# Mutations in a nanobody designed against a Paenibacillus protein

The target is an aminoglycoside phosphotransferase domain-containing protein from Paenibacillus.

Target sequence, possibly a single domain: MYLMISLFDDSIYGWYALDIAIAATHAVWWGSPADDRKSKNEFTKQFLKEFLTGYFKHNDLDTYWVRQIPMFMDYRNICSYFWWLNSWDGDESRLSEFQQTAITQAINLIHNGQMFDGCDIQL

Starting nanobody, numbered sequentially along the chain: EVQLQESGGGLVQAGGSLRLSCAASGRSLDFYDMGWFRQAPGKEREFVAEINDDGDSTYYADSVKGRFTISRDNAKNTVYLQMNSLKPEDTAVYYCAARFFFLKSYGYWGQGTQVTVSS

All structures and outcomes described here are computed predictions, not laboratory measurements.

## Tyr32Ala

Tyr32Ala, in CDR1, ranks lower than the starting design, which remains the current lead. Tyr32 hydrogen-bonds to target Arg67, whereas the alanine candidate cannot be placed reliably on the target. Alanine lacks both the hydroxyl and the ring, and either loss could be responsible.

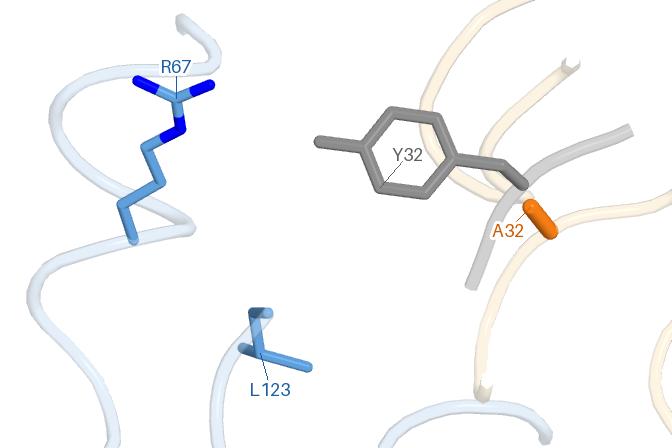
Tyr32Ala near target Arg67 and Leu123, with the old side chain in gray, the new one in orange and target residues in blue. Here and below, any dashes link polar atoms that lie close in one sampled model; a bond that most other predictions lack is treated as absent in the text.

## Asp53Pro + Asp54Arg

The CDR2 pair Asp53Pro + Asp54Arg is predicted to weaken binding. The original aspartates form salt bridges with target Lys49, and the candidate has no well-defined binding mode. Lost negative charge, a new positive charge near the lysine and proline's restricted backbone could all contribute, but this candidate does not separate them.

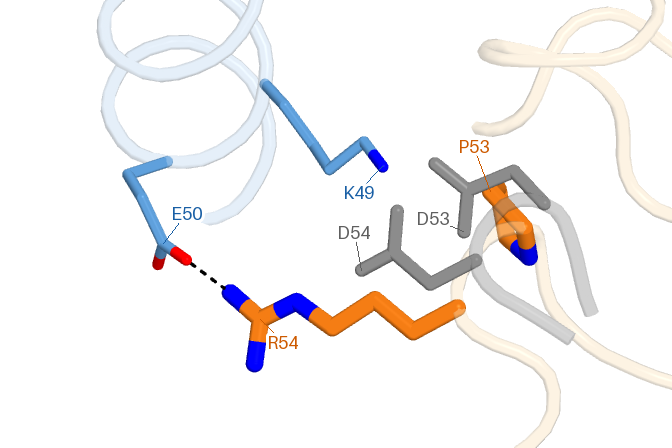
Asp53Pro + Asp54Arg with target Lys49 and Glu50.

## Phe101Asp

Predicted affinity is lower with Phe101Asp in CDR3. The phenyl ring lies against target Lys49 and Thr53, and with aspartate the arrangement of the complex becomes uncertain. A nearby lysine does not necessarily call for an acid: this position probably uses the hydrocarbon stem of Lys49 as a packing surface.

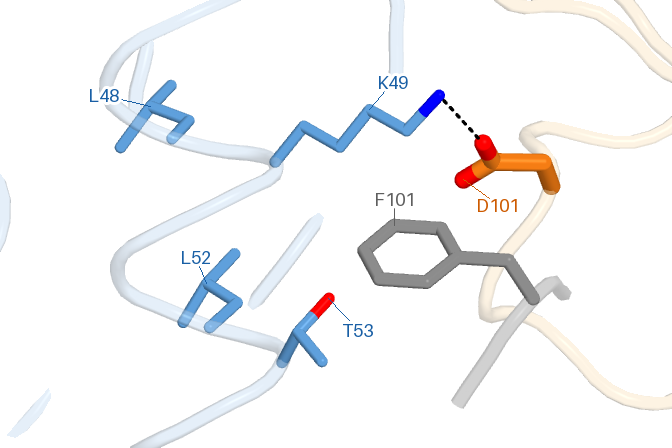
Phe101Asp beside target Leu48, Lys49, Leu52 and Thr53.

## Asp53Glu

Asp53Glu ranks about level with the current lead and is not adopted. The aspartate's salt bridge to target Lys49 gives way to simple packing by the longer glutamate. Either this salt bridge contributes little or the new contact compensates for it.

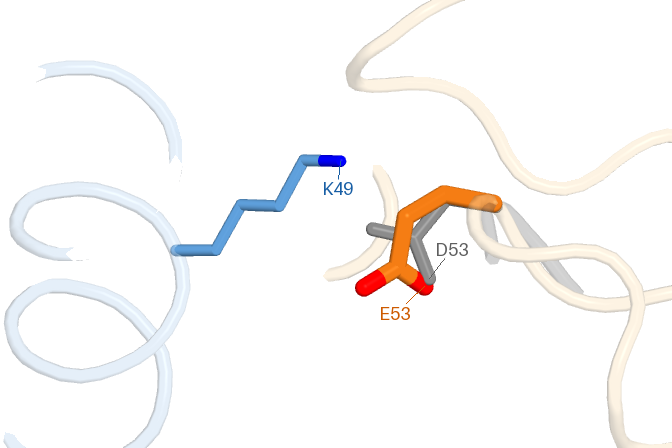
Asp53Glu next to target Lys49.

## Phe31Ser

The CDR1 candidate Phe31Ser is predicted to bind more weakly. Phe31 rests against target Lys45, Lys49 and Leu123, while serine yields no dependable model of the complex. A small polar side chain is probably unable to cover the same nonpolar surface.

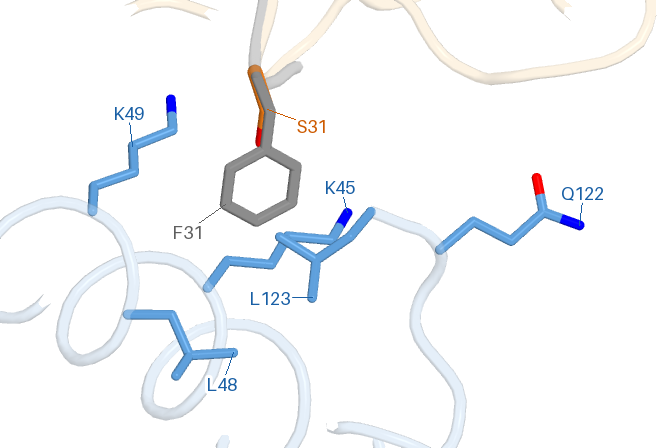
Phe31Ser laid onto the earlier design's pose, with target Lys45, Leu48, Lys49, Gln122 and Leu123.

## Phe31Leu

Phe31Leu also ranks worse than the current lead. The ring's contacts with target Lys45, Lys49 and Leu123 have no clear replacement, because the candidate's placement is uncertain. Leucine is hydrophobic but smaller and branched, which suggests that size or a flat aromatic face matters here.

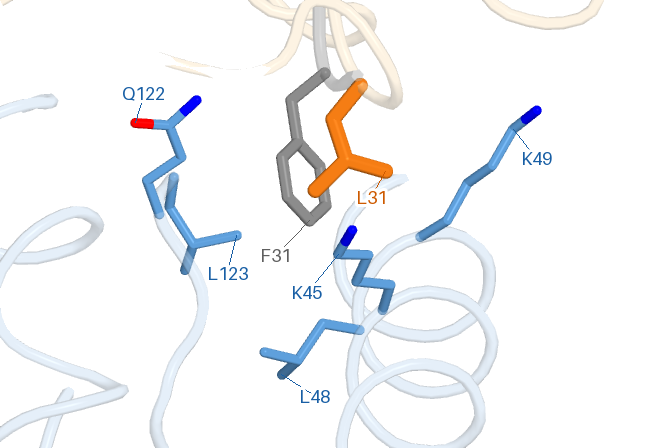
Phe31Leu among target Lys45, Leu48, Lys49, Gln122 and Leu123.

## Phe31Trp

Phe31Trp ranks higher and becomes the current lead. Tryptophan keeps the packing against target Lys45, Lys49 and Leu123, extends it to Leu48 and Ile121, and hydrogen-bonds to the backbone of Gln122. Binder Phe101 also gains contact with target Leu52. The indole probably suits this site because it combines a broader nonpolar face with an NH donor that phenylalanine lacks.

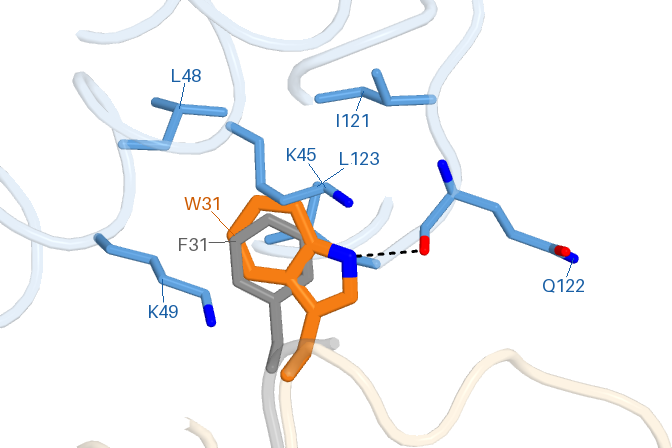
Phe31Trp with target Lys45, Leu48, Lys49, Ile121, Gln122 and Leu123.

## Phe102Val + Leu103Lys

Together, Phe102Val + Leu103Lys in CDR3 are predicted to strengthen binding, and both join Trp31 in the current lead. Phe102 contacts target Leu52, Phe56, Thr63 and Val66, of which the smaller valine retains Leu52 and Phe56. Leu103 only grazes target Thr63, whereas lysine lies against Phe56, forms a salt bridge with Asp60 and hydrogen-bonds to the backbone of Leu61.

Elsewhere, binder Phe100 trades target Arg67 and Leu123 for Val66, and binder Arg27 loses its packing against target Gln122. Lysine's nonpolar stem and charged tip appear well matched to an aromatic residue beside an acid, but neither mutation is tested alone, so the gain belongs to the pair.

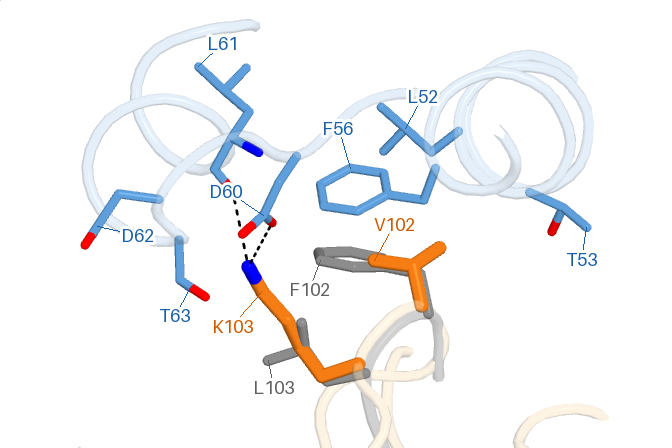
Phe102Val + Leu103Lys with target residues including Leu52, Phe56, Asp60, Leu61 and Thr63.

## Tyr108Asn

Tyr108Asn, in CDR3, leaves predicted affinity essentially unchanged and is not carried forward. Tyr108 hydrogen-bonds to target Arg67 in the starting design but only brushes it in the current lead, and asparagine makes no persistent contact. There is apparently little left to lose at this position.

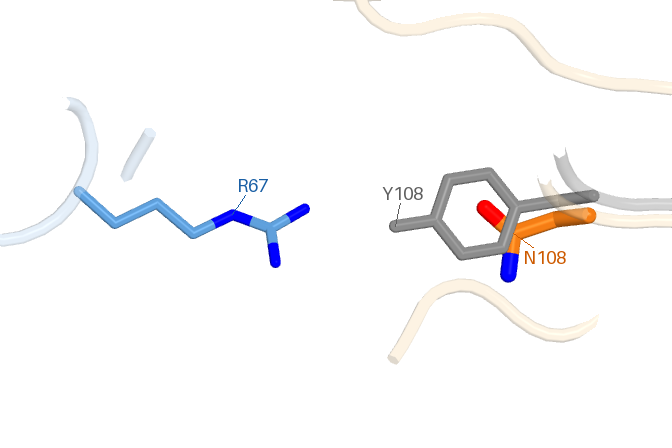
Tyr108Asn and target Arg67.

## Asp30Lys

With Asp30Lys in CDR1, the candidate ranks far lower. Asp30 forms a salt bridge with target Lys45 and, through its backbone, a hydrogen bond to Lys49. No reliable bound arrangement emerges after the charge reversal, plausibly because the new lysine repels those of the target.

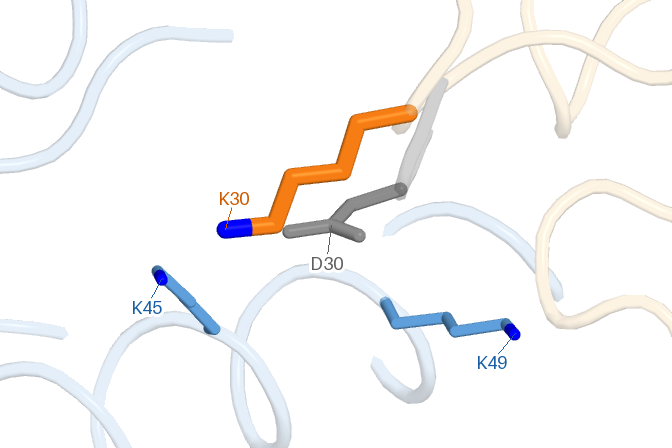
Asp30Lys near target Lys45 and Lys49.

## Phe101Arg

Phe101Arg is predicted to weaken binding greatly. In the current lead, Phe101 sits against target Lys49 and Leu52, but the arginine candidate's position is unresolved. Repulsion from Lys49 may contribute, although the earlier drop with aspartate points to lost hydrophobic packing as the shared cause.

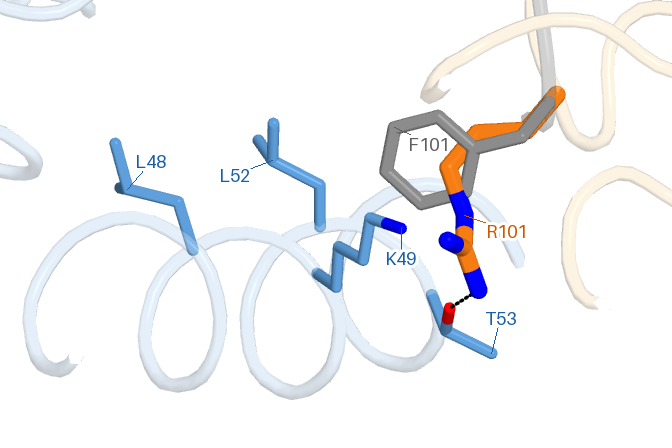
Phe101Arg beside target Leu48, Lys49, Leu52 and Thr53.

## Asp53Tyr

Asp53Tyr ranks about the same as the current lead, which keeps its aspartate. Tyrosine leans against target Lys49 in place of the salt bridge. Together with the glutamate result, this suggests that position 53 does not need a negative charge when packing against the lysine is available.

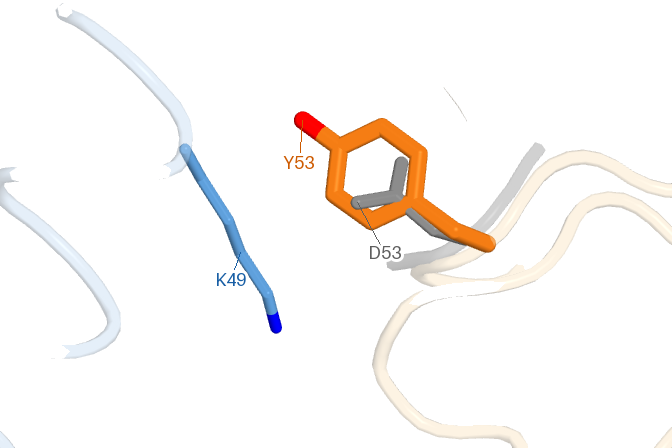
Asp53Tyr next to target Lys49.

## Trp31His

Predicted affinity is much lower for Trp31His. Trp31 covers target Lys45, Leu48, Lys49 and Leu123 and hydrogen-bonds to the Gln122 backbone, while histidine leaves the binding mode in doubt. Histidine is also aromatic and can donate a hydrogen bond, so its smaller, more polar ring is the likely problem. All the substitutions at this position fit a preference for a large aromatic surface.

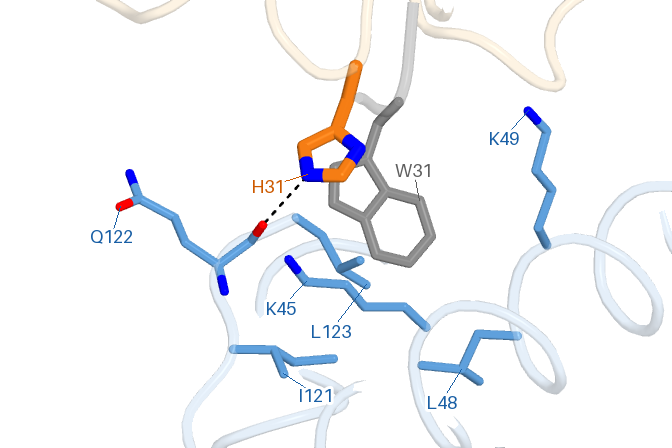
Trp31His with target Lys45, Leu48, Lys49, Ile121, Gln122 and Leu123.

## Arg27Val

The CDR1 candidate Arg27Val is predicted to bind more tightly and becomes the current lead. Arg27 hydrogen-bonds to the backbone of target Leu123 and presses against target Arg67, bringing like charges together. Valine makes only glancing contact with target Arg67, Gln122 and Leu123.

The surrounding contacts shift as well. The backbone of binder Gly26 gains a hydrogen bond to target Arg67, while binder Tyr32 loses its bond to that residue and settles against target Leu123. Binder Phe100 gains contact with target Leu52. The benefit probably comes from relieved repulsion and these rearrangements more than from valine's own contacts.

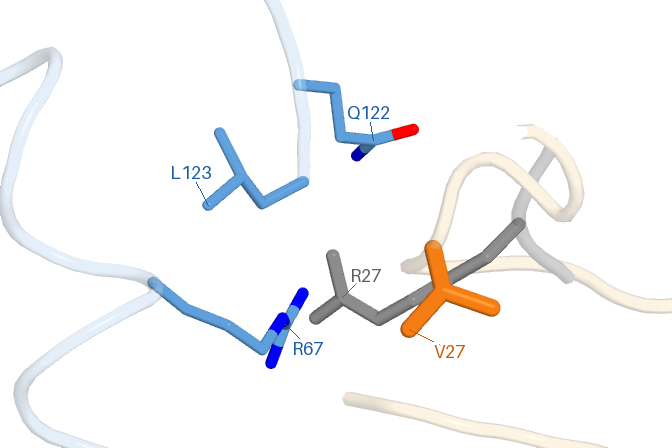
Arg27Val near target Arg67, Gln122 and Leu123.

## Ser28Asp

Ser28Asp, in CDR1, makes no appreciable difference to the ranking and is not kept. Serine lies at the fringe of target Gln122 and Leu123. Aspartate adds a salt bridge with target Lys45 and a hydrogen bond between its own backbone and that of Leu123. The contacts do not explain why no gain follows.

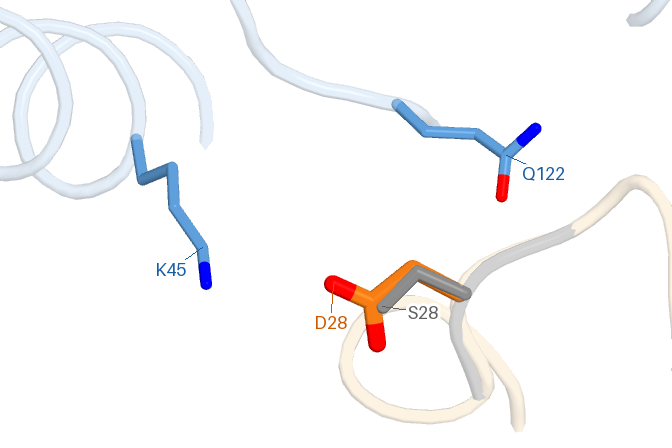
Ser28Asp with target Lys45 and Gln122.

## Val27Trp

Val27Trp ranks far worse than the current lead. Tryptophan packs against target Arg67, Gln122 and Leu123, which valine hardly reaches, and the hydrogen bond from binder Tyr32 to Arg67 returns. However, binder Gly26 loses its backbone bond to Arg67, and binder Phe101 loses contact with target Leu52. The bulky ring may make its local contacts at the expense of the wider fit.

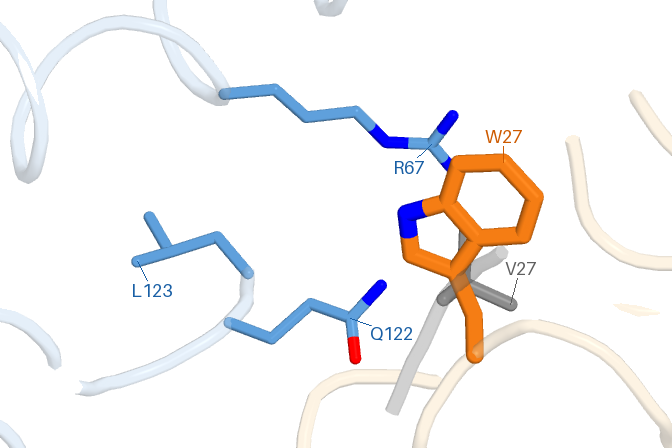
Val27Trp near target Arg67, Gln122 and Leu123.

## Asp54Arg

Predicted affinity is about the same with Asp54Arg alone, and the current lead is retained. The salt bridge to target Lys49 disappears, and arginine finds no lasting partner on the target. This tolerance suggests that proline, or the loss of both aspartates at once, accounts for the earlier Asp53Pro + Asp54Arg result. That inference is tentative because the lead has changed in between.

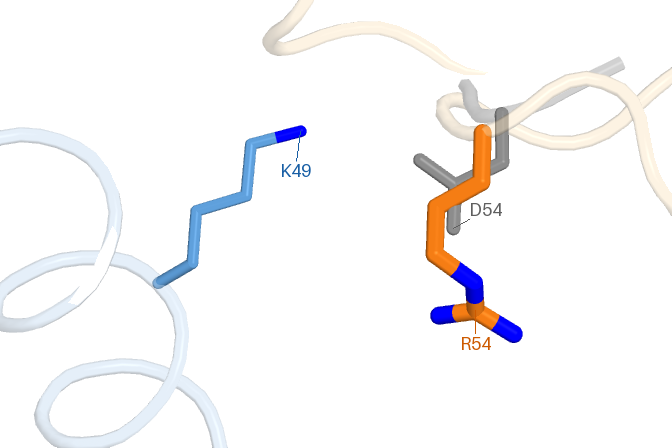
Asp54Arg and target Lys49.

## Arg27Val + Phe31Trp + Phe102Val + Leu103Lys

The best design overall carries Arg27Val + Phe31Trp + Phe102Val + Leu103Lys. It ranks far higher than the starting nanobody, and its interface is predicted with moderate confidence.

Final sequence: EVQLQESGGGLVQAGGSLRLSCAASGVSLDWYDMGWFRQAPGKEREFVAEINDDGDSTYYADSVKGRFTISRDNAKNTVYLQMNSLKPEDTAVYYCAARFFVKKSYGYWGQGTQVTVSS

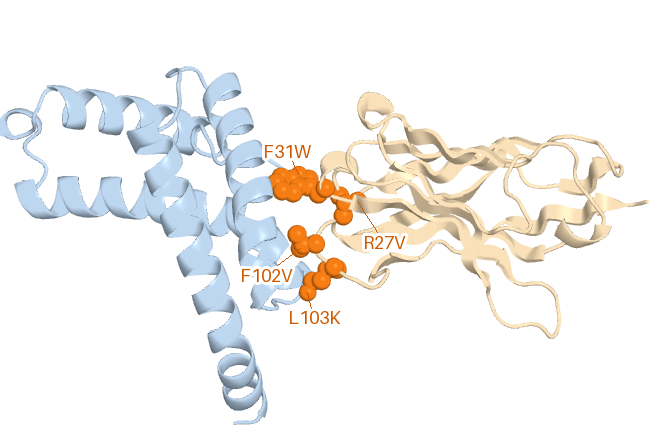
The whole final complex, with the target in pale blue, the binder in pale orange and the side chains that differ from the start as orange spheres.

## What the predictions favor for this target

The predictions favor a binder that covers the nonpolar surface formed by target Leu48, Leu52, Phe56, Val66 and Leu123 while respecting the charges around it. In CDR1, binder position 31 calls for a large aromatic residue, with tryptophan preferred to phenylalanine, and serine, leucine and histidine disfavored. Tyrosine is preferred to alanine at position 32 and contacts target Leu123 in the final model.

In CDR3, binder Phe100 contacts target Leu52, Thr63, Val66 and Leu123, although no mutation tests its importance. Position 101 favors phenylalanine over a charge of either sign. Val102 and Lys103 are favored as a pair, with both against target Phe56 and the lysine reaching target Asp60.

Positive charge appears unfavorable at binder positions 27 and 30, close to target Arg67 and Lys45 respectively. Position 27 favors compact, neutral valine and fares poorly with bulky tryptophan. Position 30 strongly favors aspartate over lysine, even though the final model shows only its backbone hydrogen bond to target Lys49. Binder positions 28, 53, 54 and 108 tolerate the single mutations tried, including those that add or remove a salt bridge, but Asp53Pro + Asp54Arg is disfavored. Overall, the predictions favor preserving the aromatic packing and avoiding close like charges over simply adding contacts.